Minibinder variants against a Lactococcus ASCH domain-containing protein

The site on this Lactococcus ASCH domain-containing protein mixed many acidic side chains with a few arginines and patches of aromatic and aliphatic surface. The problem for a 78-residue helical minibinder was to cover nonpolar surface without leaving buried charges unpaired. All structures and binding effects described here were computed, and none was measured.

Target sequence: MDVEKMMRQAGFDPADFGSAYVFGNDTENITNPALADDLAELVRLGVKTATTSALIDYERENEALPVADGKVDLILNSTLELVAIVRNRNVYVTTFDQVSKEHAFKEGEGLPEHCFGKKFEEVSESDRSFVLEYWRRVHEQFFRRTNVYSPKMRVVCEEFEVLYPISH

Starting binder: MEGLTEEEREGFRRKIEDLAAGRIDAEGLFNEISKFARENGLISLAAARFRSVLRRAVNAPSDEELESAIDRLRKLLR

In silico complex, binder last:
């Protein structure tokens, strides 16, 4: 994996590099390639513009939380190939049970097919609630597998814009 | 789904009916179709919709929601 080369090939200055990651997996240990590839494609298509992680994971690694500081993040697929480049617009900490319908919708998971390509403001309250409920089920399962789940667990919510590929 | 031959499309229809009958499980099918899409460059919005509905079947909280997802998968393969 050569971050500098990926950045330059996509037309970005490597000095703007923030992080590179694979959704739902450790970059060094890919155990769920289908999930990684699916979520990365949702970002490439502009359907997914948010992600949620457990705050404790940053604390355990002594990592600084992401910030909306103009740096860009590289979204990789299950074979560590560049799929998209994103830039955080909003980053905040909340509890699992307080994640909003809008954030859950931006995560792009569980969308009814008639909601693809629509903004949060354009979908019904029924669809918004369905997506939040789906988000909660899936993320509870995920956080239970890593033994960090509780309704009050702190999560880091990142909401980002997709910069690469440029055309959507 | 765009980019499928009629033979491939019919094969997926059979797999959806196997899922509906309980002969295969949704997570295994999701993994299989995701691998197929990766290997064949199926990166359209329609392919993403299909996989999204299939993931809803994987995570369906009830038989009613599973059946709803299966009905949508049938429609997407027409």
């Amino acid at each position: 994996m050569d971050v500098e080369k990926m950045m330059r090939q996509a037309g970005f200055d490597p000095a703007d590099f923030g992080s590179a990651y694979v959704f739902g997996n450790d970059t060094e240990n890919i155990t769920n390639p289908a999930l990684a590839d699916d979520l990365a494609e949702l970002v490439r298509l502009g359907v997914k513009t948010a992600t949620t992680s457990a705050l404790i994971d940053y604390e355990r690694e002594n990592e600084a939380l992401p910030v909306a500081d103009g740096k860009v993040d590289l979204i990789l697929n299950s074979t560590l190939e560049l799929v998209a480049i994103v830039r955080n617009r909003n980053v905040y900490v909340t509890t699992f049970d307080q994640v909003s319908k809008e954030h859950a919708f931006k995560e792009g998971e569980g969308l009814p097919e008639h909601c693809f390509g629509k903004k949060f403001e354009e979908v019904s309250e029924s669809d918004r609630s369905f997506v939040l409920e789906y988000w909660r089920r899936v993320h509870e399962q995920f956080f239970r597998r890593t033994n960090v789940y509780s309704p009050k667990m702190r999560v880091v919510c990142e909401e980002f814009e997709v910069l690469y590929p440029i055309s959507h | 789904m765009e980019g499928l031959t009629e033979e491939e499309r019919e094969g997926f229809r059979r797999k959806i009916e196997d899922l509906a009958a309980g002969r295969i499980d949704a997570e295994g099918l999701f993994n299989e179709i995701s691998k197929f899409a990766r290997e064949n460059g199926l990166i359209s919005l329609a392919a993403a919709r299909f996989r999204s509905v299939l993931r809803r079947a994987v995570n369906a909280p009830s038989d009613e929601e599973l059946e709803s997802a299966i009905d949508r998968l049938r429609k997407l393969l027409r």

Each candidate was made from, and compared with, the best design so far, called the template.

Candidate 1. P61->D replaced a binder loop proline that rested against target R137. Of the two designs, the template was the better predicted binder by far. The variant could not be placed reliably on the target. Although aspartate can pair with arginine, proline's ring and backbone rigidity may have mattered more.

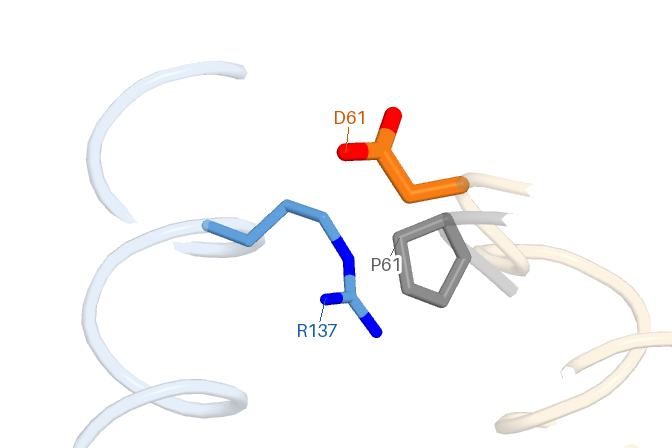
P61->D near target R137, with the old side chain in gray, the new one in orange and the target residue in blue. The close-ups each come from a single predicted structure, whose polar contacts are dashed; the text goes by what most predictions agree on, which may be fewer bonds.

Candidate 2. R55->A shortened a helix 3 arginine that formed a salt bridge with target E109. The edit seemed to hurt predicted binding severely. No dependable binding mode emerged, plausibly because alanine had neither the charge nor the reach to meet that glutamate.

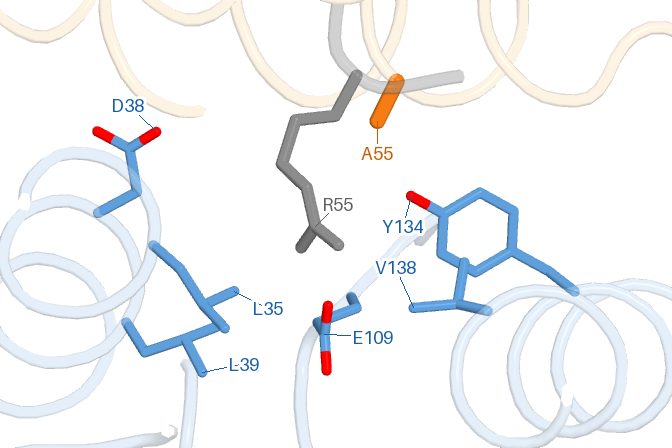
R55->A with target L35, D38, E109 and Y134.

Candidate 3. R38->K changed a helix 2 arginine that was paired with target D37. The expected effect on affinity was strongly beneficial, and this candidate became the template. The lysine lay against D37 and hydrogen-bonded to target T79. Its compact charged tip may have fitted between the target's helix and loop better than arginine's broad guanidinium group.

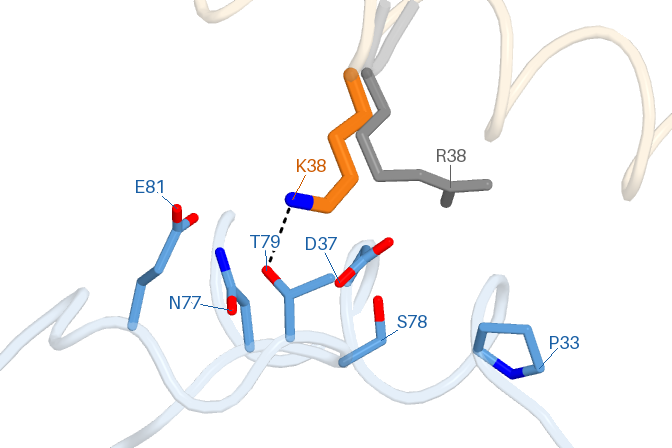
R38->K with target D37, N77, S78, T79 and E81.

Candidate 4. L45->E put an acid in place of a helix 3 leucine that touched target F116. Neither design was clearly the better predicted binder, so the template stayed. The glutamate still touched F116, suggesting that its methylene groups could stand in for leucine. Elsewhere, binder S52 gained a hydrogen bond to the backbone of target L111, while binder R72 lost its packing against target E113.

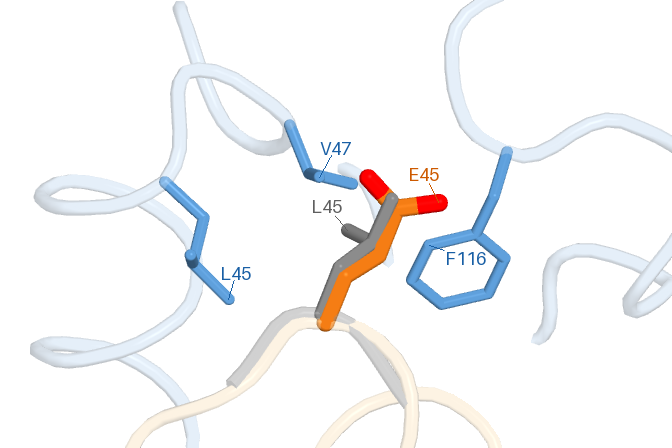
Binder L45->E with target L45, V47 and F116.

Candidate 5. S34->I enlarged a helix 2 serine that sat against target A34. In the prediction, this seemed to hurt binding. Isoleucine additionally reached target D37 and D38, and binder S52 bonded to the backbone of target L111, but binder I43 lost its backbone hydrogen bond to target R44. Nonpolar bulk beside two acids may have cost more than the added contact returned.

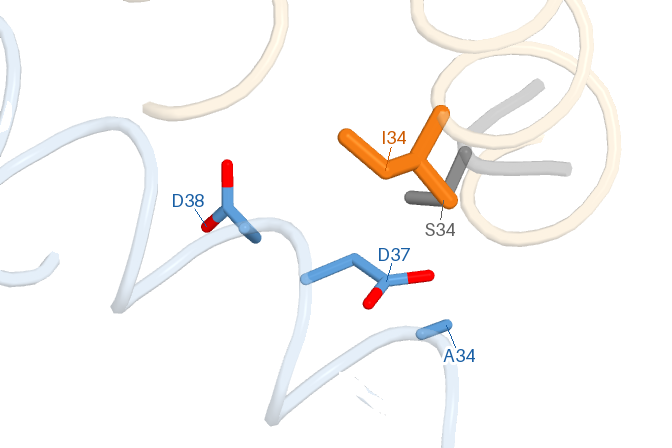
S34->I with target A34, D37 and D38.

Candidate 6. A48->T altered a helix 3 alanine that only grazed target L42, L45 and F116. The computed effect on affinity was strongly detrimental. With no trustworthy complex to inspect, the cause remained uncertain. A branched, partly polar side chain may have crowded this nonpolar patch, and threonine also favors helices less than alanine does.

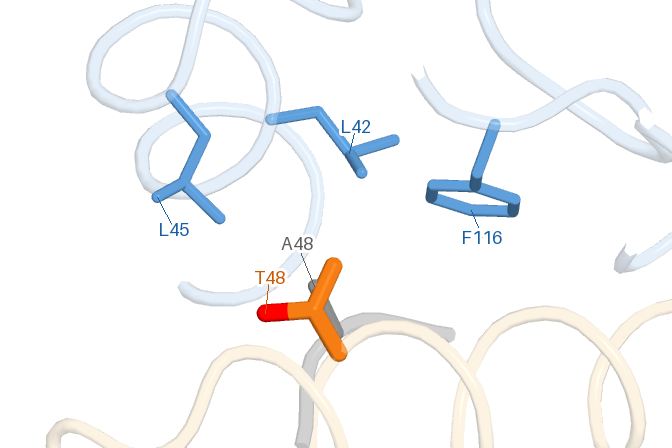
A48->T laid onto the template's pose, with target L42, L45 and F116.

Candidate 7. F30->Y added a hydroxyl to a helix 2 ring that lay against target A34 and D38. Between template and variant, the better predicted binder was the variant, which was carried forward. Tyrosine kept both contacts and hydrogen-bonded to D38, while binder R55 gained contact with target L35. The benefit probably came from giving the acid a partner without sacrificing ring packing.

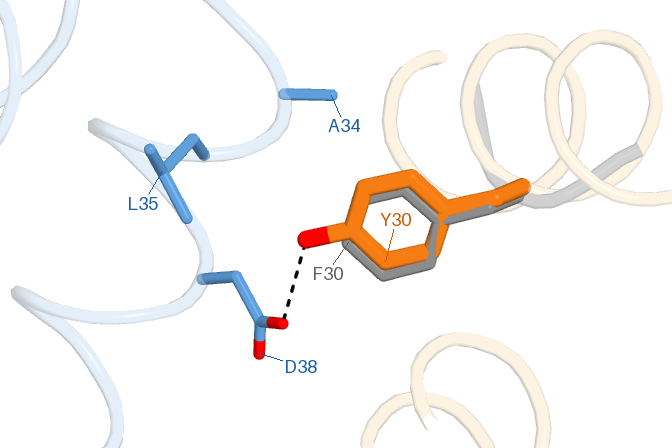
F30->Y with target A34, L35 and D38.

Candidate 8. R55->E reversed the charge of the helix 3 arginine that now lay along target L35 and paired with target E109. Modelled binding appeared to suffer badly. The variant found no convincing placement, consistent with repulsion between the new carboxylate and the target's nearby acids.

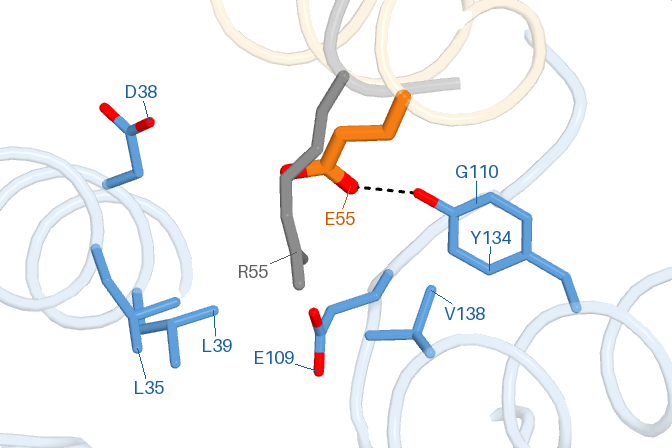
R55->E with target L35, D38, E109 and G110.

Candidate 9. R55->P put proline in place of the same arginine, the partner of target L35 and E109. The predicted effect on affinity was highly unfavorable, and the bound arrangement was uncertain. Proline could not form the salt bridge and, lacking a backbone NH, may also have distorted helix 3.

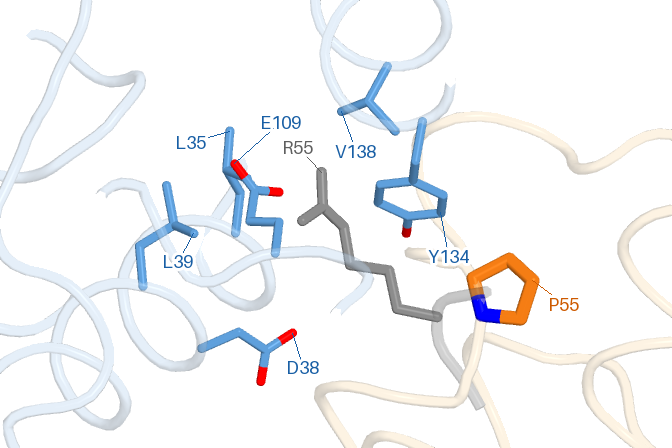
R55->P with target L35, L39, E109 and V138.

Candidate 10. R56->V trimmed a helix 3 arginine that touched target G110, F130 and Y134 and formed a salt bridge with target E113. Of the pair, the variant was predicted to bind better, and it became the template. Valine kept only the Y134 contact, and binder Y30 gained a hydrogen bond to the backbone of target A34. A compact nonpolar group may have been cheaper to bury there than a flexible, charged one.

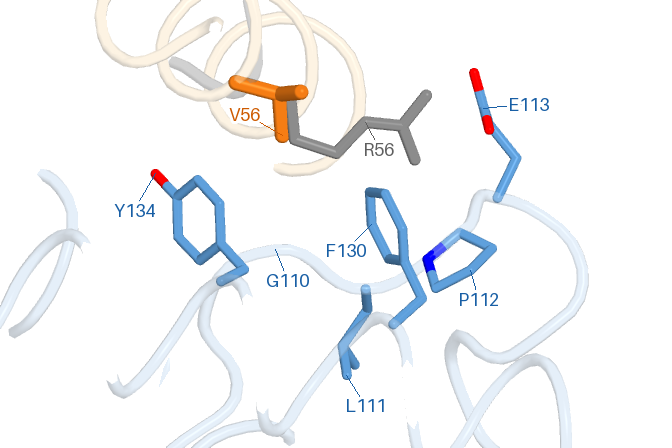
R56->V with target G110, E113, F130 and Y134.

Candidate 11. Y30->D replaced the helix 2 tyrosine that covered and hydrogen-bonded to target A34 and D38. The edit looked very damaging to predicted binding. No reliable complex was obtained, probably because aspartate both removed the ring and brought a negative charge close to target D38.

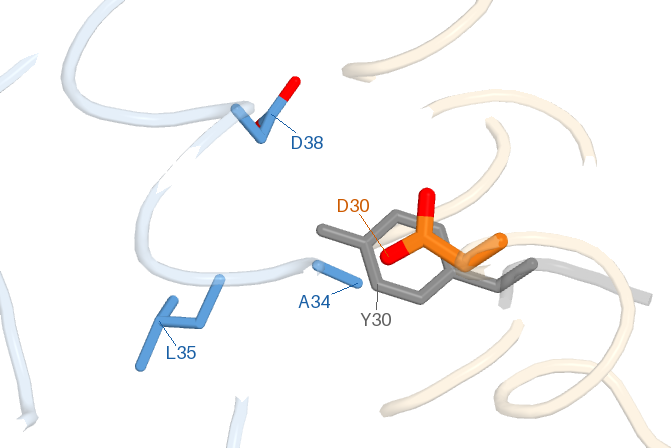
Y30->D with target A34, L35 and D38.

Candidate 12. V56->W set a large ring where the helix 3 valine met target Y134. The expected effect on affinity was detrimental. Tryptophan reached target F130 as well, and binder S52 and R55 gained polar contacts. However, binder L45 left target F116, R55 left target L35, and binder Y30 lost its bond to the target backbone. The added bulk apparently disturbed the fit elsewhere.

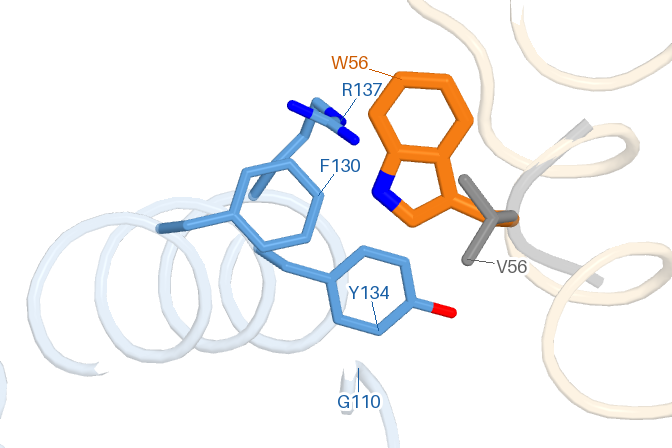
V56->W with target G110, F130, Y134 and R137.

Candidate 13. R72->H changed a helix 4 arginine that leaned on target E113 and paired with its charge. Of the two, the template was much the stronger predicted binder. Histidine still touched E113 but made no salt bridge, probably because it is shorter and mostly neutral. New contacts from binder A48 to target F116 and binder V56 to target G110 did not compensate.

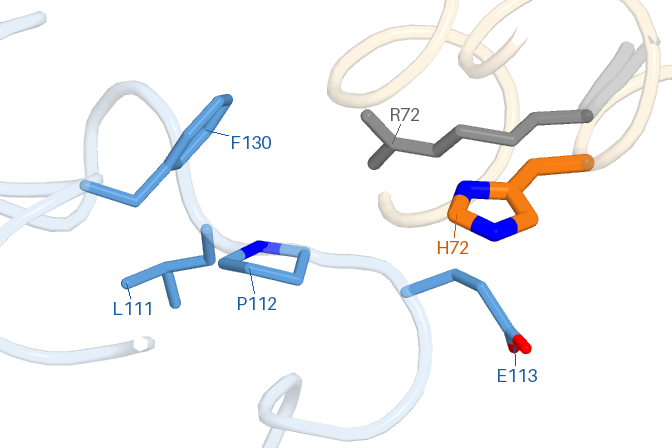
R72->H with target L111, P112, E113 and F130.

Candidate 14. N59->V replaced a helix 3 asparagine that touched target Y134 and V138, hydrogen-bonded to Y134 and made a backbone hydrogen bond with target R137. This seemed to weaken computed binding. Valine touched all three residues but made neither bond, and binder Y30 lost its bond to the backbone of target A34. Packing alone appeared to be an inadequate substitute here.

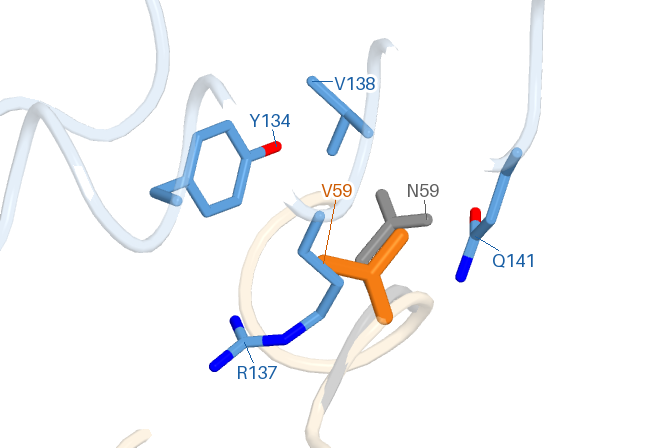
N59->V with target Y134, R137, V138 and Q141.

Candidate 15. R55->L substituted a nonpolar, helix-friendly residue for the arginine that contacted target L35 and E109. The modelled effect on affinity was severely detrimental. Leucine merely brushed target L35, D38 and Y134. Together with the alanine, glutamate and proline variants, this suggested that the position needed both length and positive charge.

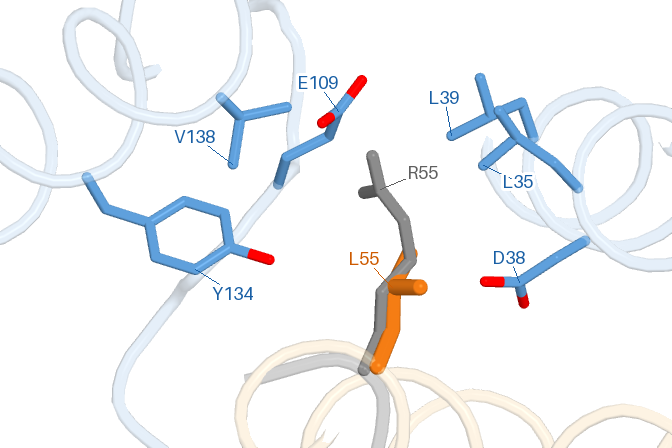
R55->L with target L35, D38, E109 and Y134.

Candidate 16. R49->K changed a helix 3 arginine that rested on target E113 and F116. The edit seemed to help predicted binding and was kept. Lysine retained only the F116 contact, and binder K38 settled against target T79. Binder R51 lost its salt bridge to target D38, and binder Y30 its bond to the backbone of target A34. These contacts did not readily explain the gain.

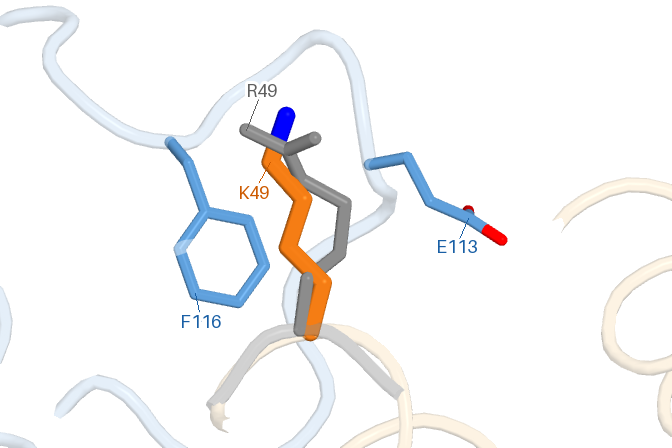
R49->K with target E113 and F116.

The best design overall was candidate 16, which carried F30->Y/R38->K/R49->K/R56->V. It was predicted to bind far better than the starting binder, through a confidently modelled interface.

Final binder: MEGLTEEEREGFRRKIEDLAAGRIDAEGLYNEISKFAKENGLISLAAAKFRSVLRVAVNAPSDEELESAIDRLRKLLR

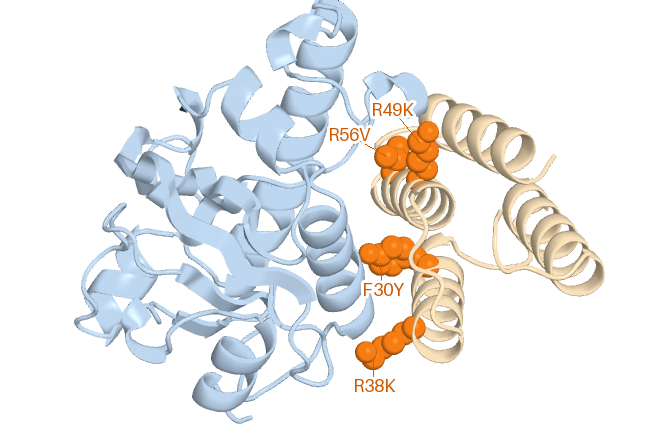
The whole final complex, with the target in pale blue, the binder in pale orange and the side chains that differ from the start as orange spheres.

For this target, the predictions favored long, positive side chains at binder positions 55 and 72, where arginines paired with target E109 and E113. Lysine was preferred to arginine at 38, which in the final design bonded to target T79 and E81, and at 49, against target F116. Hydrogen-bonding side chains suited two other positions: tyrosine at 30, facing target D38, and asparagine at 59, facing target Y134.

The predictions also favored compact binder residues at close approaches, namely S34, A48, V56 and P61, while position 45 accepted either leucine or glutamate. They argued against acids at 30, 55 and 61, added bulk at 34, 48 and 56, and replacements that gave up the polar bonds at 55, 59 or 72.